# An antibody Fv against a Rap1a immunity protein domain

Our starting design was an antibody Fv that sat against a largely helical surface of a Rap1a immunity protein domain-containing protein, using all three heavy-chain CDR loops and the third light-chain loop. Every structure and binding effect here was computed, and none was measured.

The target sequence: MRLLPLVIMLSACAVCQAQGTRTWHFTGAELVAALEGRMPSELRDASRSRQFSSSYAQAYVVGIADQTQGTVWCTPTGVLPHELKDRVYSYLSKLPTSRLAENAGPLVSEALHQAFACR

The starting design: VH: QVQLVQSGAEVKKPGASVKVSCKASGYTFNNKTFNWMRQAPGQGLEWMGWIFRGDGKTKYADKFQGRVTFTLDTSISTAYMELSRLRSDDTAVYYCARRGGPETFQFAYWGQGTLVTVSS VL: DVVMTQSPLSLPVTLGQPASISCRSSQSLLPDDDNTLLHWYLQKPGQSPQLLIYKVSNRASGVPDRFSGSGSGTDFTLKISRVEAEDVGVYYCMQGIREPETFGQGTKLEIK

Backbone model:
């Protein structure tokens, strides 16, 4: 009975070590690239690729904003999606470059908290 | 406040290379692309490409592919543009620029320009 | 590449009079009313370009309200309601719908 739990735990740990890559979608740098219309895509039309990248990045930001509204960030009035991504873009633009390797999700939350702190 | 300060004017012979620097100082917008443009005498502006400090990736306009190299020195917030195998029609003012916002794809911040003269 | 064509290329104007500069693109700059990526720059003598108008009609920070932009599709216009001495320079339109971003040839505005 002790050996079976230890083997399962070791197998789970070995799988985690074998995957030593990130399990989340964007780094801060990749989100900046997407916001600037530079996210890689299979679209052949350069104008559509630029637009897809920007829209994808906006949806990413808005998704995090919706999840964290009322806890991480607050506003007494509505905030338009482009205002949210402008604040995120400005925040990421000012971060130390070493932080752009981090998961973009928490960085978006930091940006929204800075811009729209709850009371 | 963001300032983009470029290196001084250069005179080169055909076949040589030139390396222009662009230093971002003041308020930090360091995690945006450094874009490069040039302007030949009496002519319009021409986009050359960009380098992104966040991941070091580059994009070169087709016309310059194989002759231009963008690099960074991240410790001093400086971007470099090196153009090789210079020709007389490479005589131009070279500008670095940075975007103002993500959706508009405009160049809101410009360096003062660097005149490169290629003459035999 | 998207070709941007300006007219006139040379524009002598009397102080206090209006000025108008045309810009035409070889492709539609998208019909989206929130994201038509046509921008205007002024390059004053001896200076680098500065942003005047972004997305057709939005004035950049610090730009006087005598500057206005309009247009859609392929045809765009920059207007100066009353030209002042400080308005001298070369005006460029630029498209931002795709790389390479491309500029018009420029319109040189001079006081006659």
């Amino acid at each position: 009975m002790r050996l079976l739990p230890l083997v399962i735990m070791l197998s789970a740990c070995a799988v985690c070590q074998a995957q030593g890559t990130r399990t989340w979608h964007f780094t801060g740098a990749e989100l900046v690239a997407a916001l600037e219309g530079r996210m890689p895509s299979e679209l052949r039309d350069a104008s559509r690729s630029r637009q897809f990248s920007s829209s994808y990045a906006q949806a990413y930001v808005v998704g995090i904003a919706d999840q964290t509204q009322g806890t991480v960030w607050c506003t007494p009035t509505g905030v338009l999606p482009h205002e949210l991504k402008d604040r995120v873009y400005s925040y990421l633009s000012k971060l130390p470059t070493s932080r752009l390797a981090e998961n973009a999700g928490p960085l978006v939350s930091e940006a929204l908290h800075q811009a729209f702190a709850c009371r | 406040q963001v300032q983009l300060v470029q290196s001084g004017a250069e005179v080169k012979k055909p076949g040589a290379s030139v390396k222009v620097s662009c230093k971002a100082s003041g308020y930090t917008f360091n995690n945006k692309t450094f874009n490069w443009m040039r302007q030949a005498p009496g002519q319009g502006l021409e986009w050359m490409g960009w380098i992104f400090r966040g991941d070091g990736k580059t994009k070169y306009a087709d016309k310059f592919q194989g002759r231009v190299t963008f690099t960074l020195d991240t410790s001093i917030s400086t971007a470099y543009m090196e153009l090789s195998r210079l020709r007389s029609d490479d005589t131009a003012v070279y500008y670095c620029a940075r975007r103002g916002g993500p959706e508009t794809f405009q160049f809101a911040y410009w360096g003062q320009g660097t005149l490169v003269t290629v003459s035999s | 590449d998207v070709v941007m064509t300006q007219s006139p290329l040379s524009l002598p104007v009397t102080l206090g009079q209006p000025a108008s500069i045309s810009c035409r693109s070889s492709q539609s700059l998208l019909p989206d009313d929130d994201n038509t990526l046509l921008h205007w720059y002024l390059q004053k003598p001896g200076q680098s370009p500065q942003l005047l108008i972004y997305k057709v009609s939005n004035r950049a920070s610090g730009v006087p309200d005598r500057f206005s932009g309009s247009g859609s599709g392929t045809d765009f216009t920059l207007k100066i309601s009353r030209v002042e001495a400080e308005d001298v320079g070369v005006y460029y339109c630029m498209q931002g719908i795709r790389e390479p971003e491309t500029f018009g040839q420029g319109t040189k505005l001079e006081i006659k």

With residues numbered sequentially along each chain, the interface looked like this. Heavy-chain N31 hydrogen-bonded to the stretch from target L92 to T97. Heavy-chain W50 and F52 lay against target R38, while heavy-chain P102, E103 and F105 met target Y89, K85 and R50, respectively. Light-chain E99 and E101 formed salt bridges with that same R50.

Each step changed the working design, meaning the best so far, and was judged against it.

## The first heavy-chain loop

In step 1, heavy-chain N31→F was evaluated for binding, and the prediction was strongly unfavorable. The asparagine had hydrogen-bonded to target T97 and to the backbone of L92, S93 and L95, while resting against L100. The variant could not be placed reliably. A phenyl ring has none of an amide's hydrogen-bonding groups and needs more room, either of which could explain the loss.

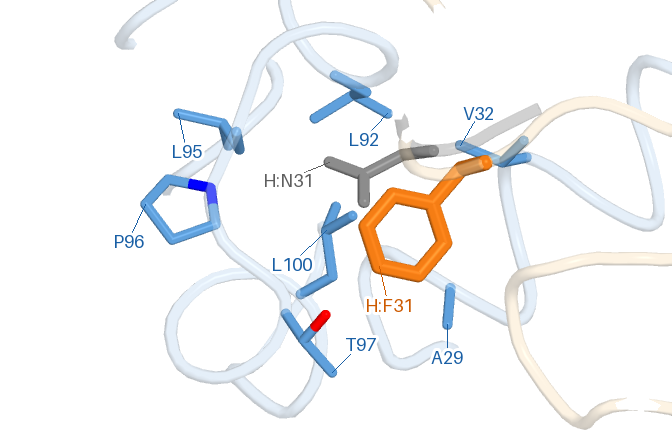
Heavy-chain N31→F near target L92, L95, T97 and L100, with the old side chain gray, the new one orange and target residues blue. These views use one predicted model apiece and draw its polar contacts as dashes; the text goes by what most predictions agree on, which may be fewer bonds.

Given heavy-chain K32→D in step 2, the variant was expected to fall far short of the working design in binding. The lysine had lain against target Y89 and S93, and no dependable pose emerged with aspartate. There had been no salt bridge to lose, so the cost may have come from replacing a long packing surface with a short, negatively charged one.

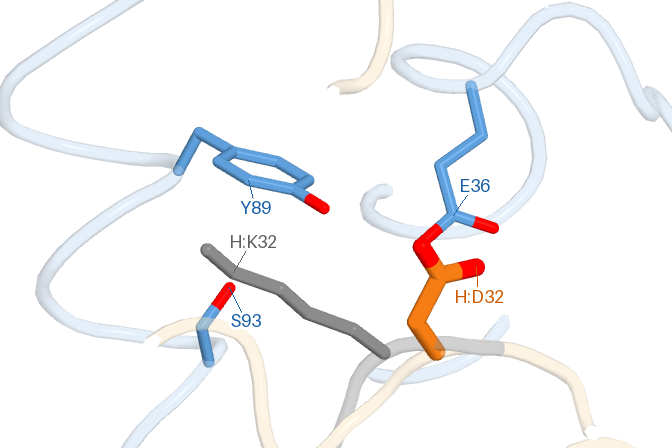
Heavy-chain K32→D with target E36, Y89 and S93.

Step 3, heavy-chain T28→I, roughly matched the working design in predicted binding. Neither side chain kept a lasting contact with the target, which probably explains the indifference. We still had the starting sequence as the working design.

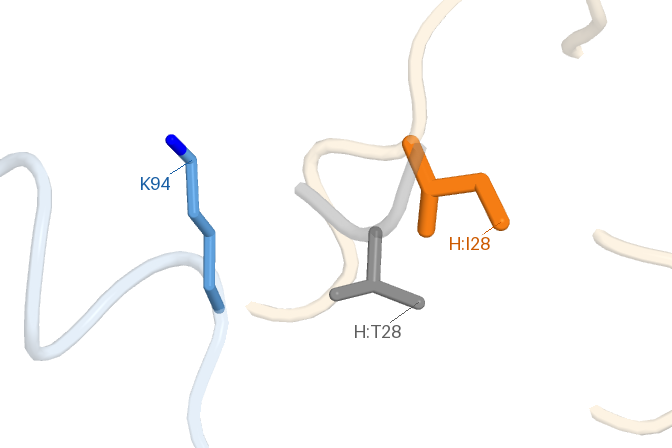
Heavy-chain T28→I with target K94.

## The third loop of each chain

The predicted effect of heavy-chain E103→D, in step 4, was stronger binding, and the mutation was carried forward. Aspartate, one methylene shorter, kept both the packing and the salt bridge with target K85, although it also sat near the like charge of target D86. Elsewhere, heavy-chain R53 settled against target T97. The shorter acid may have fitted better, but these contacts did not clearly explain the gain.

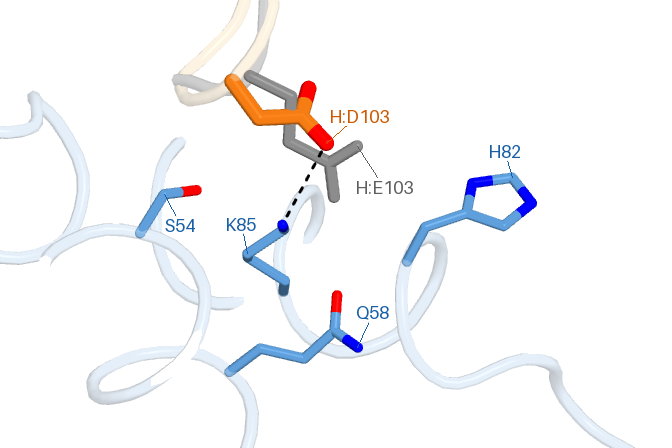
Heavy-chain E103→D among target S54, Q58, H82 and K85.

Relative to the working design, heavy-chain G101→D in step 5 made the modelled interaction much weaker. Glycine had only grazed target Y89, yet the variant had no trustworthy placement. Perhaps there was no room for a charged side chain, or the loop needed backbone angles that glycine adopts most easily.

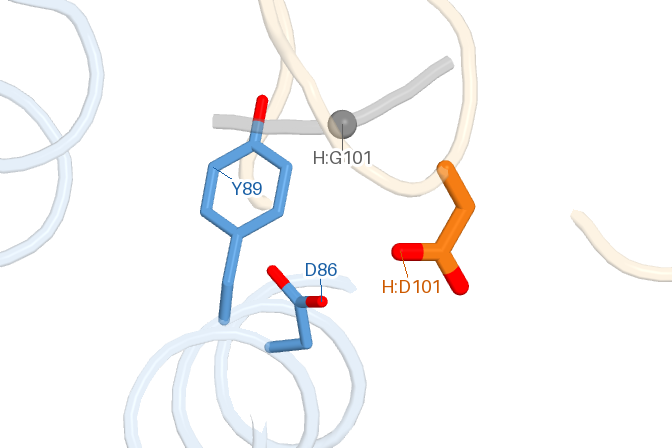
Heavy-chain G101→D laid onto the earlier design's pose, beside target D86 and Y89.

Swapped into the working design in step 6, light-chain I97→M impaired predicted binding. Isoleucine had rested on target S47, whereas methionine merely brushed R50. Next door, light-chain R98 lost its salt bridge with target D45 and its contact with A46. The branched isoleucine may have held this stretch in place better than a flexible chain could.

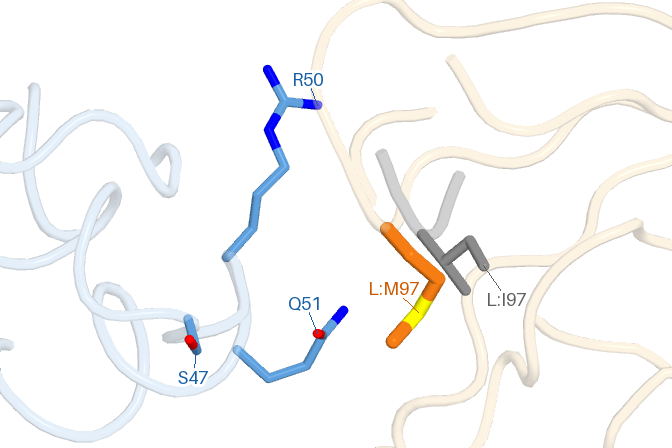
Light-chain I97→M with target S47, R50 and Q51.

When light-chain R98→D was evaluated in step 7, the computed call on binding was neutral, and arginine stayed. It had paired with target D45, lain against A46 and S47, and hydrogen-bonded to S47. Aspartate only skimmed A46, S47 and R50. Meanwhile, heavy-chain T33 gained hydrogen bonds to target E36 and R38, and heavy-chain R53 lost its packing against target T97. Either these shifts balanced out or the arginine contributed less than its contacts suggested.

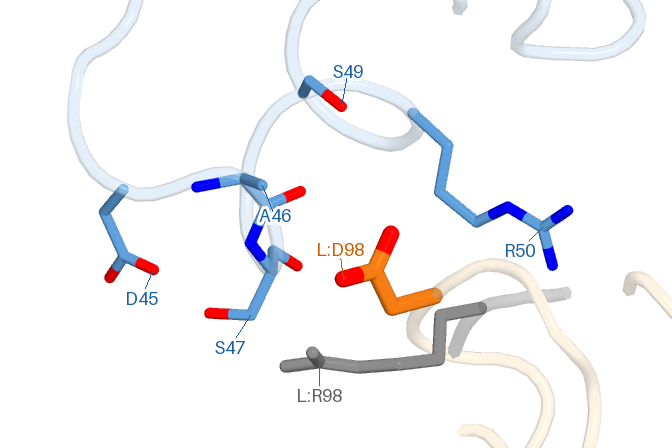
Light-chain R98→D with target D45, A46, S47 and R50.

## The surfaces around target V32, Y89 and R50

With heavy-chain F52→I in step 8, the variant was expected to bind far less well than the working design. The ring had covered target A29, V32 and R38, and no convincing pose was found without it. Hydrophobicity alone was apparently insufficient, perhaps because isoleucine lacks the reach and flat face to span those residues.

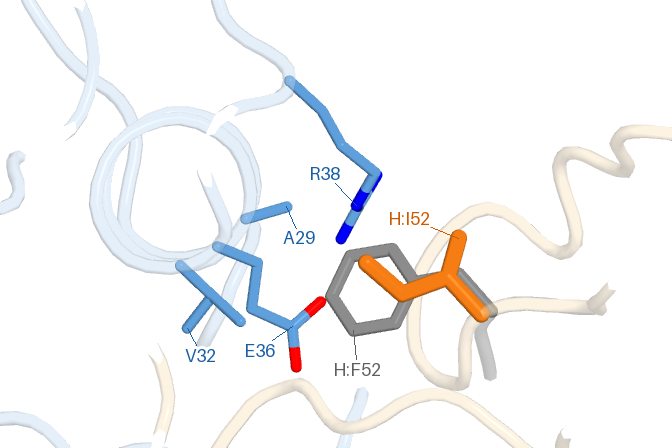
Heavy-chain F52→I laid onto the earlier design's pose, near target A29, V32, E36 and R38.

Step 9 paired heavy-chain N31→S with heavy-chain P102→L, and in predicted binding it badly underperformed the working design. The asparagine had supplied the hydrogen bonds around target L92 to T97, and the proline had nestled against target L35, K85 and Y89. The new complex was too uncertain to read. Serine may have been too short to replace the amide, but this step could not separate the mutations.

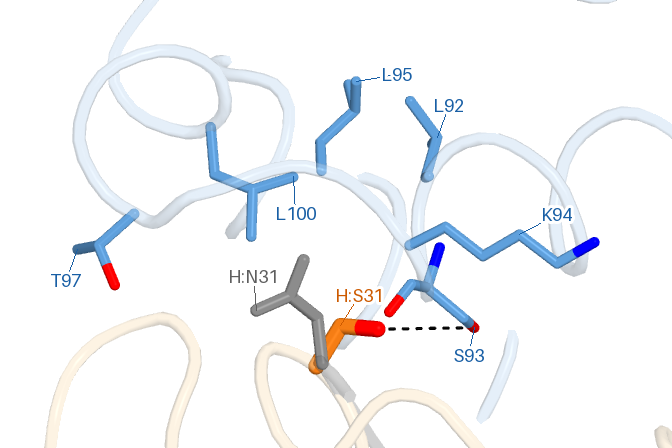
Heavy-chain N31→S with target L92, S93, L95 and T97.

In step 10, the expected effect of heavy-chain P102→Y with heavy-chain F105→D was much weaker binding. Tyrosine still met target L35 and Y89, and traded K85 for packing and a hydrogen bond with D86. Aspartate, however, kept none of phenylalanine's contacts with target E36, G37 and R50, and contacts shifted elsewhere in both chains. Exchanging a ring for an acid near target E36 was plausibly costly, though losing the proline may also have mattered.

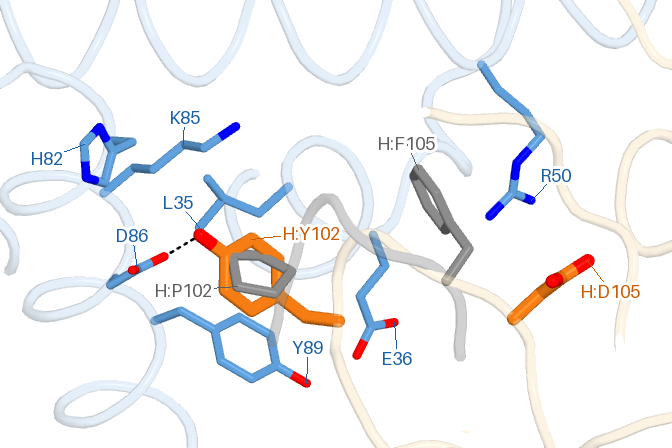
Heavy-chain P102→Y and F105→D with target L35, E36, R50, D86 and Y89.

Compared with the working design, heavy-chain F105→E plus light-chain E101→Q made the computed interaction far weaker in step 11. Both original residues had engaged target R50, the ring by packing and the acid through a salt bridge. No reliable arrangement emerged afterward. Stripping that arginine of an aromatic neighbor and a countercharge offered a reasonable explanation, with each mutation's share unknown.

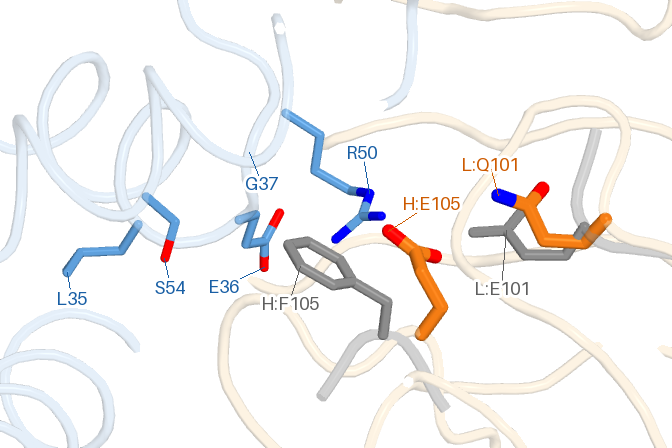
Heavy-chain F105→E and light-chain E101→Q near target E36, G37 and R50.

Introduced together in step 12, heavy-chain N30→Y and F105→I severely impaired modelled binding. The asparagine had touched target S93, and the phenylalanine had lain across target E36, G37 and R50. Where the variant sat remained unresolved. Isoleucine may have been a poor substitute for the ring, but the bulky tyrosine could also have been responsible.

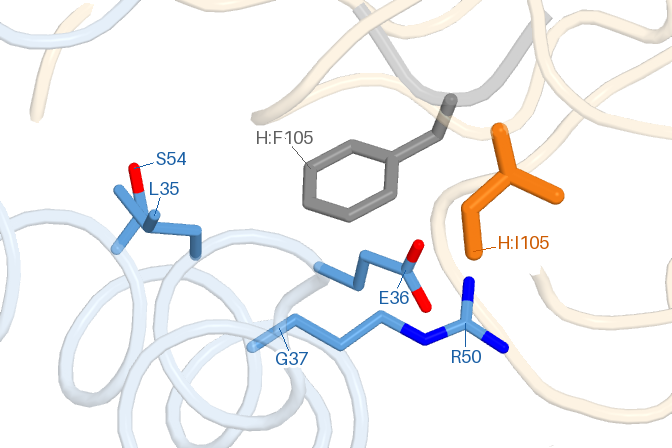
Heavy-chain F105→I with target L35, E36, G37 and R50.

Step 13 evaluated light-chain I97→E with light-chain R98→T, and the binding prediction was unfavorable. Glutamate exchanged isoleucine's packing against target S47 for a hydrogen bond to Q51, while threonine kept only the arginine's contact with target A46. Since position 98 had tolerated aspartate and position 97 had fared worse with methionine, losing the isoleucine seemed the likelier cause. The working design still carried only heavy-chain E103→D.

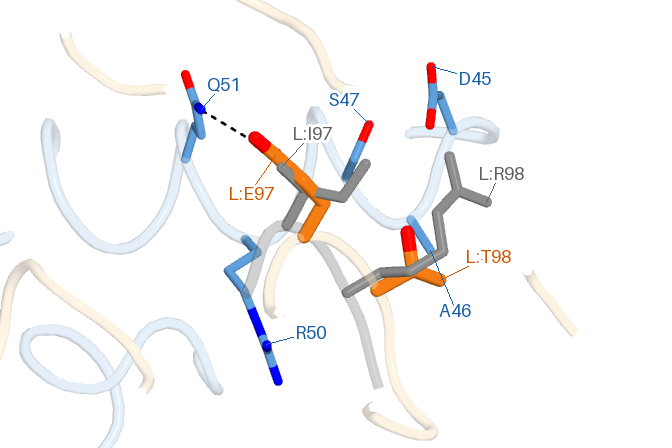
Light-chain I97→E and R98→T with target D45, A46, S47 and Q51.

## The surfaces around target L100, K85 and Q51

Given heavy-chain G54→V in step 14, the variant was expected to surpass the working design in binding, and it took its place. Glycine had scarcely reached target A29, T97 and L100, whereas valine sat against them, apparently filling a small, mostly nonpolar space. The gain came even though heavy-chain R53 lost its packing against target T97 and light-chain R98 lost its salt bridge with target D45.

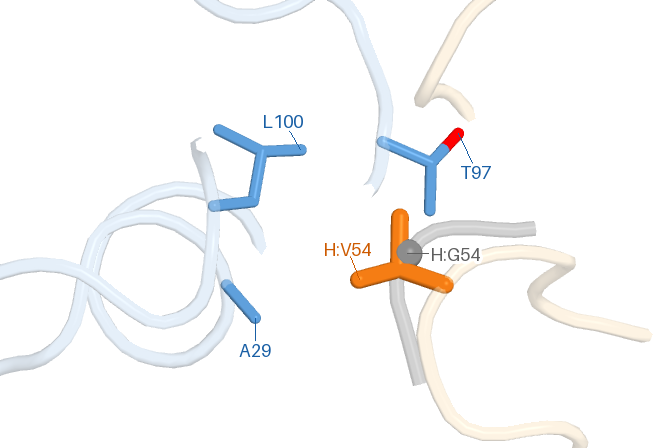
Heavy-chain G54→V with target A29, T97 and L100.

Step 15, heavy-chain P102→L alone, underperformed the working design in predicted binding by a wide margin. Leucine touched target L35, K85 and Y89, just as proline had, while a backbone hydrogen bond between heavy-chain T33 and target E36 disappeared. The local contacts did not explain so large a drop. Proline restricts the backbone, and its contribution may have been the shape it gave the loop.

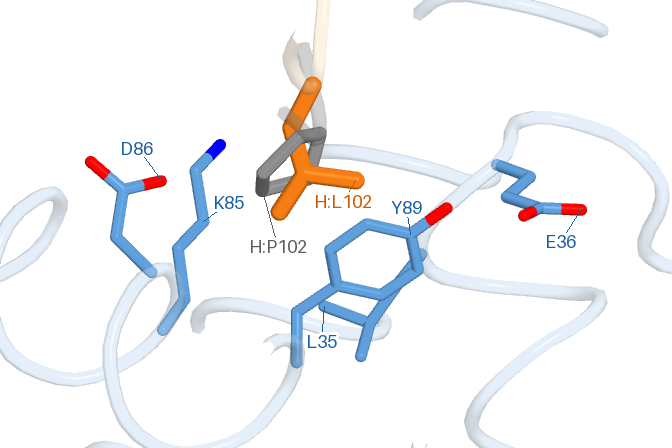
Heavy-chain P102→L with target L35, E36, K85 and Y89.

In step 16, the computed result of heavy-chain N30→A with light-chain P31→F was stronger binding, and both were carried forward. Alanine retained only a trace of the asparagine's contact with target S93. Where proline had met just target Q51, phenylalanine spread across R50, Q51 and S54 and added a backbone hydrogen bond to Q51. Heavy-chain P102 also reached target D86. The broader aromatic contact was a plausible source of the gain, although neither mutation was tested alone.

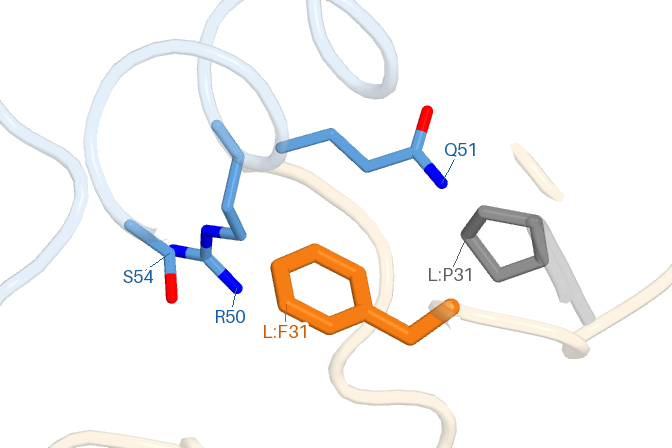
Light-chain P31→F near target R50, Q51 and S54, with the old binder laid onto the new pose.

Relative to that working design, heavy-chain K32→L with heavy-chain P102→M made the predicted interaction weaker in step 17, and neither was kept. Leucine preserved the contacts with target Y89 and S93, and methionine those with target L35, K85, D86 and Y89. However, heavy-chain D103 stopped packing against target K85, and heavy-chain T33 again lost its backbone hydrogen bond to target E36. That echo of step 15 suggested a role for the proline without excluding one for the lysine.

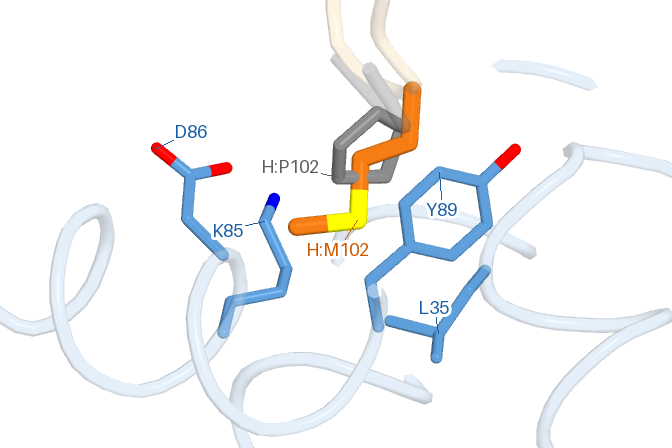
Heavy-chain P102→M with target L35, K85, D86 and Y89.

## The interface as a whole

The best design overall came from step 16 and carried heavy-chain N30→A, G54→V and E103→D with light-chain P31→F. It was predicted to bind far better than the start, with a confidently modelled interface.

Its sequence: VH: QVQLVQSGAEVKKPGASVKVSCKASGYTFANKTFNWMRQAPGQGLEWMGWIFRVDGKTKYADKFQGRVTFTLDTSISTAYMELSRLRSDDTAVYYCARRGGPDTFQFAYWGQGTLVTVSS VL: DVVMTQSPLSLPVTLGQPASISCRSSQSLLFDDDNTLLHWYLQKPGQSPQLLIYKVSNRASGVPDRFSGSGSGTDFTLKISRVEAEDVGVYYCMQGIREPETFGQGTKLEIK

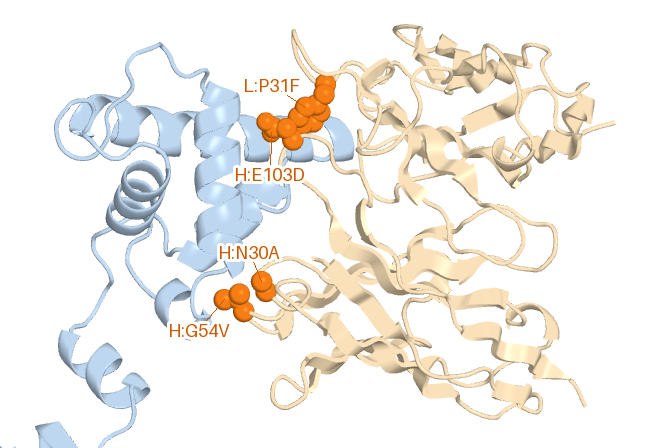
The whole final complex, with the target pale blue, the binder pale orange and side chains that differ from the start as orange spheres.

So what did this target want? On the heavy chain, the predictions favored an asparagine at 31 to hydrogen-bond with the target backbone, an aromatic ring at 52 against target V32 and R38, and a small hydrophobic side chain at 54 against target A29, T97 and L100. They also favored keeping heavy-chain K32, G101 and P102 near target Y89, with the shorter acid at heavy-chain 103 facing target K85.

Around target R50, the favored arrangement combined the rings of heavy-chain F105 and light-chain F31 with the acids of light-chain E99 and E101, though none was tested in isolation. Isoleucine suited light-chain 97, beside target S47, while heavy-chain 28 and light-chain 98 each tolerated a change.

The predictions argued against acids at heavy-chain 32, 101 and probably 105, against a bulky ring at heavy-chain 31, and against trading heavy-chain F52 or P102 for another side chain merely because it was also hydrophobic.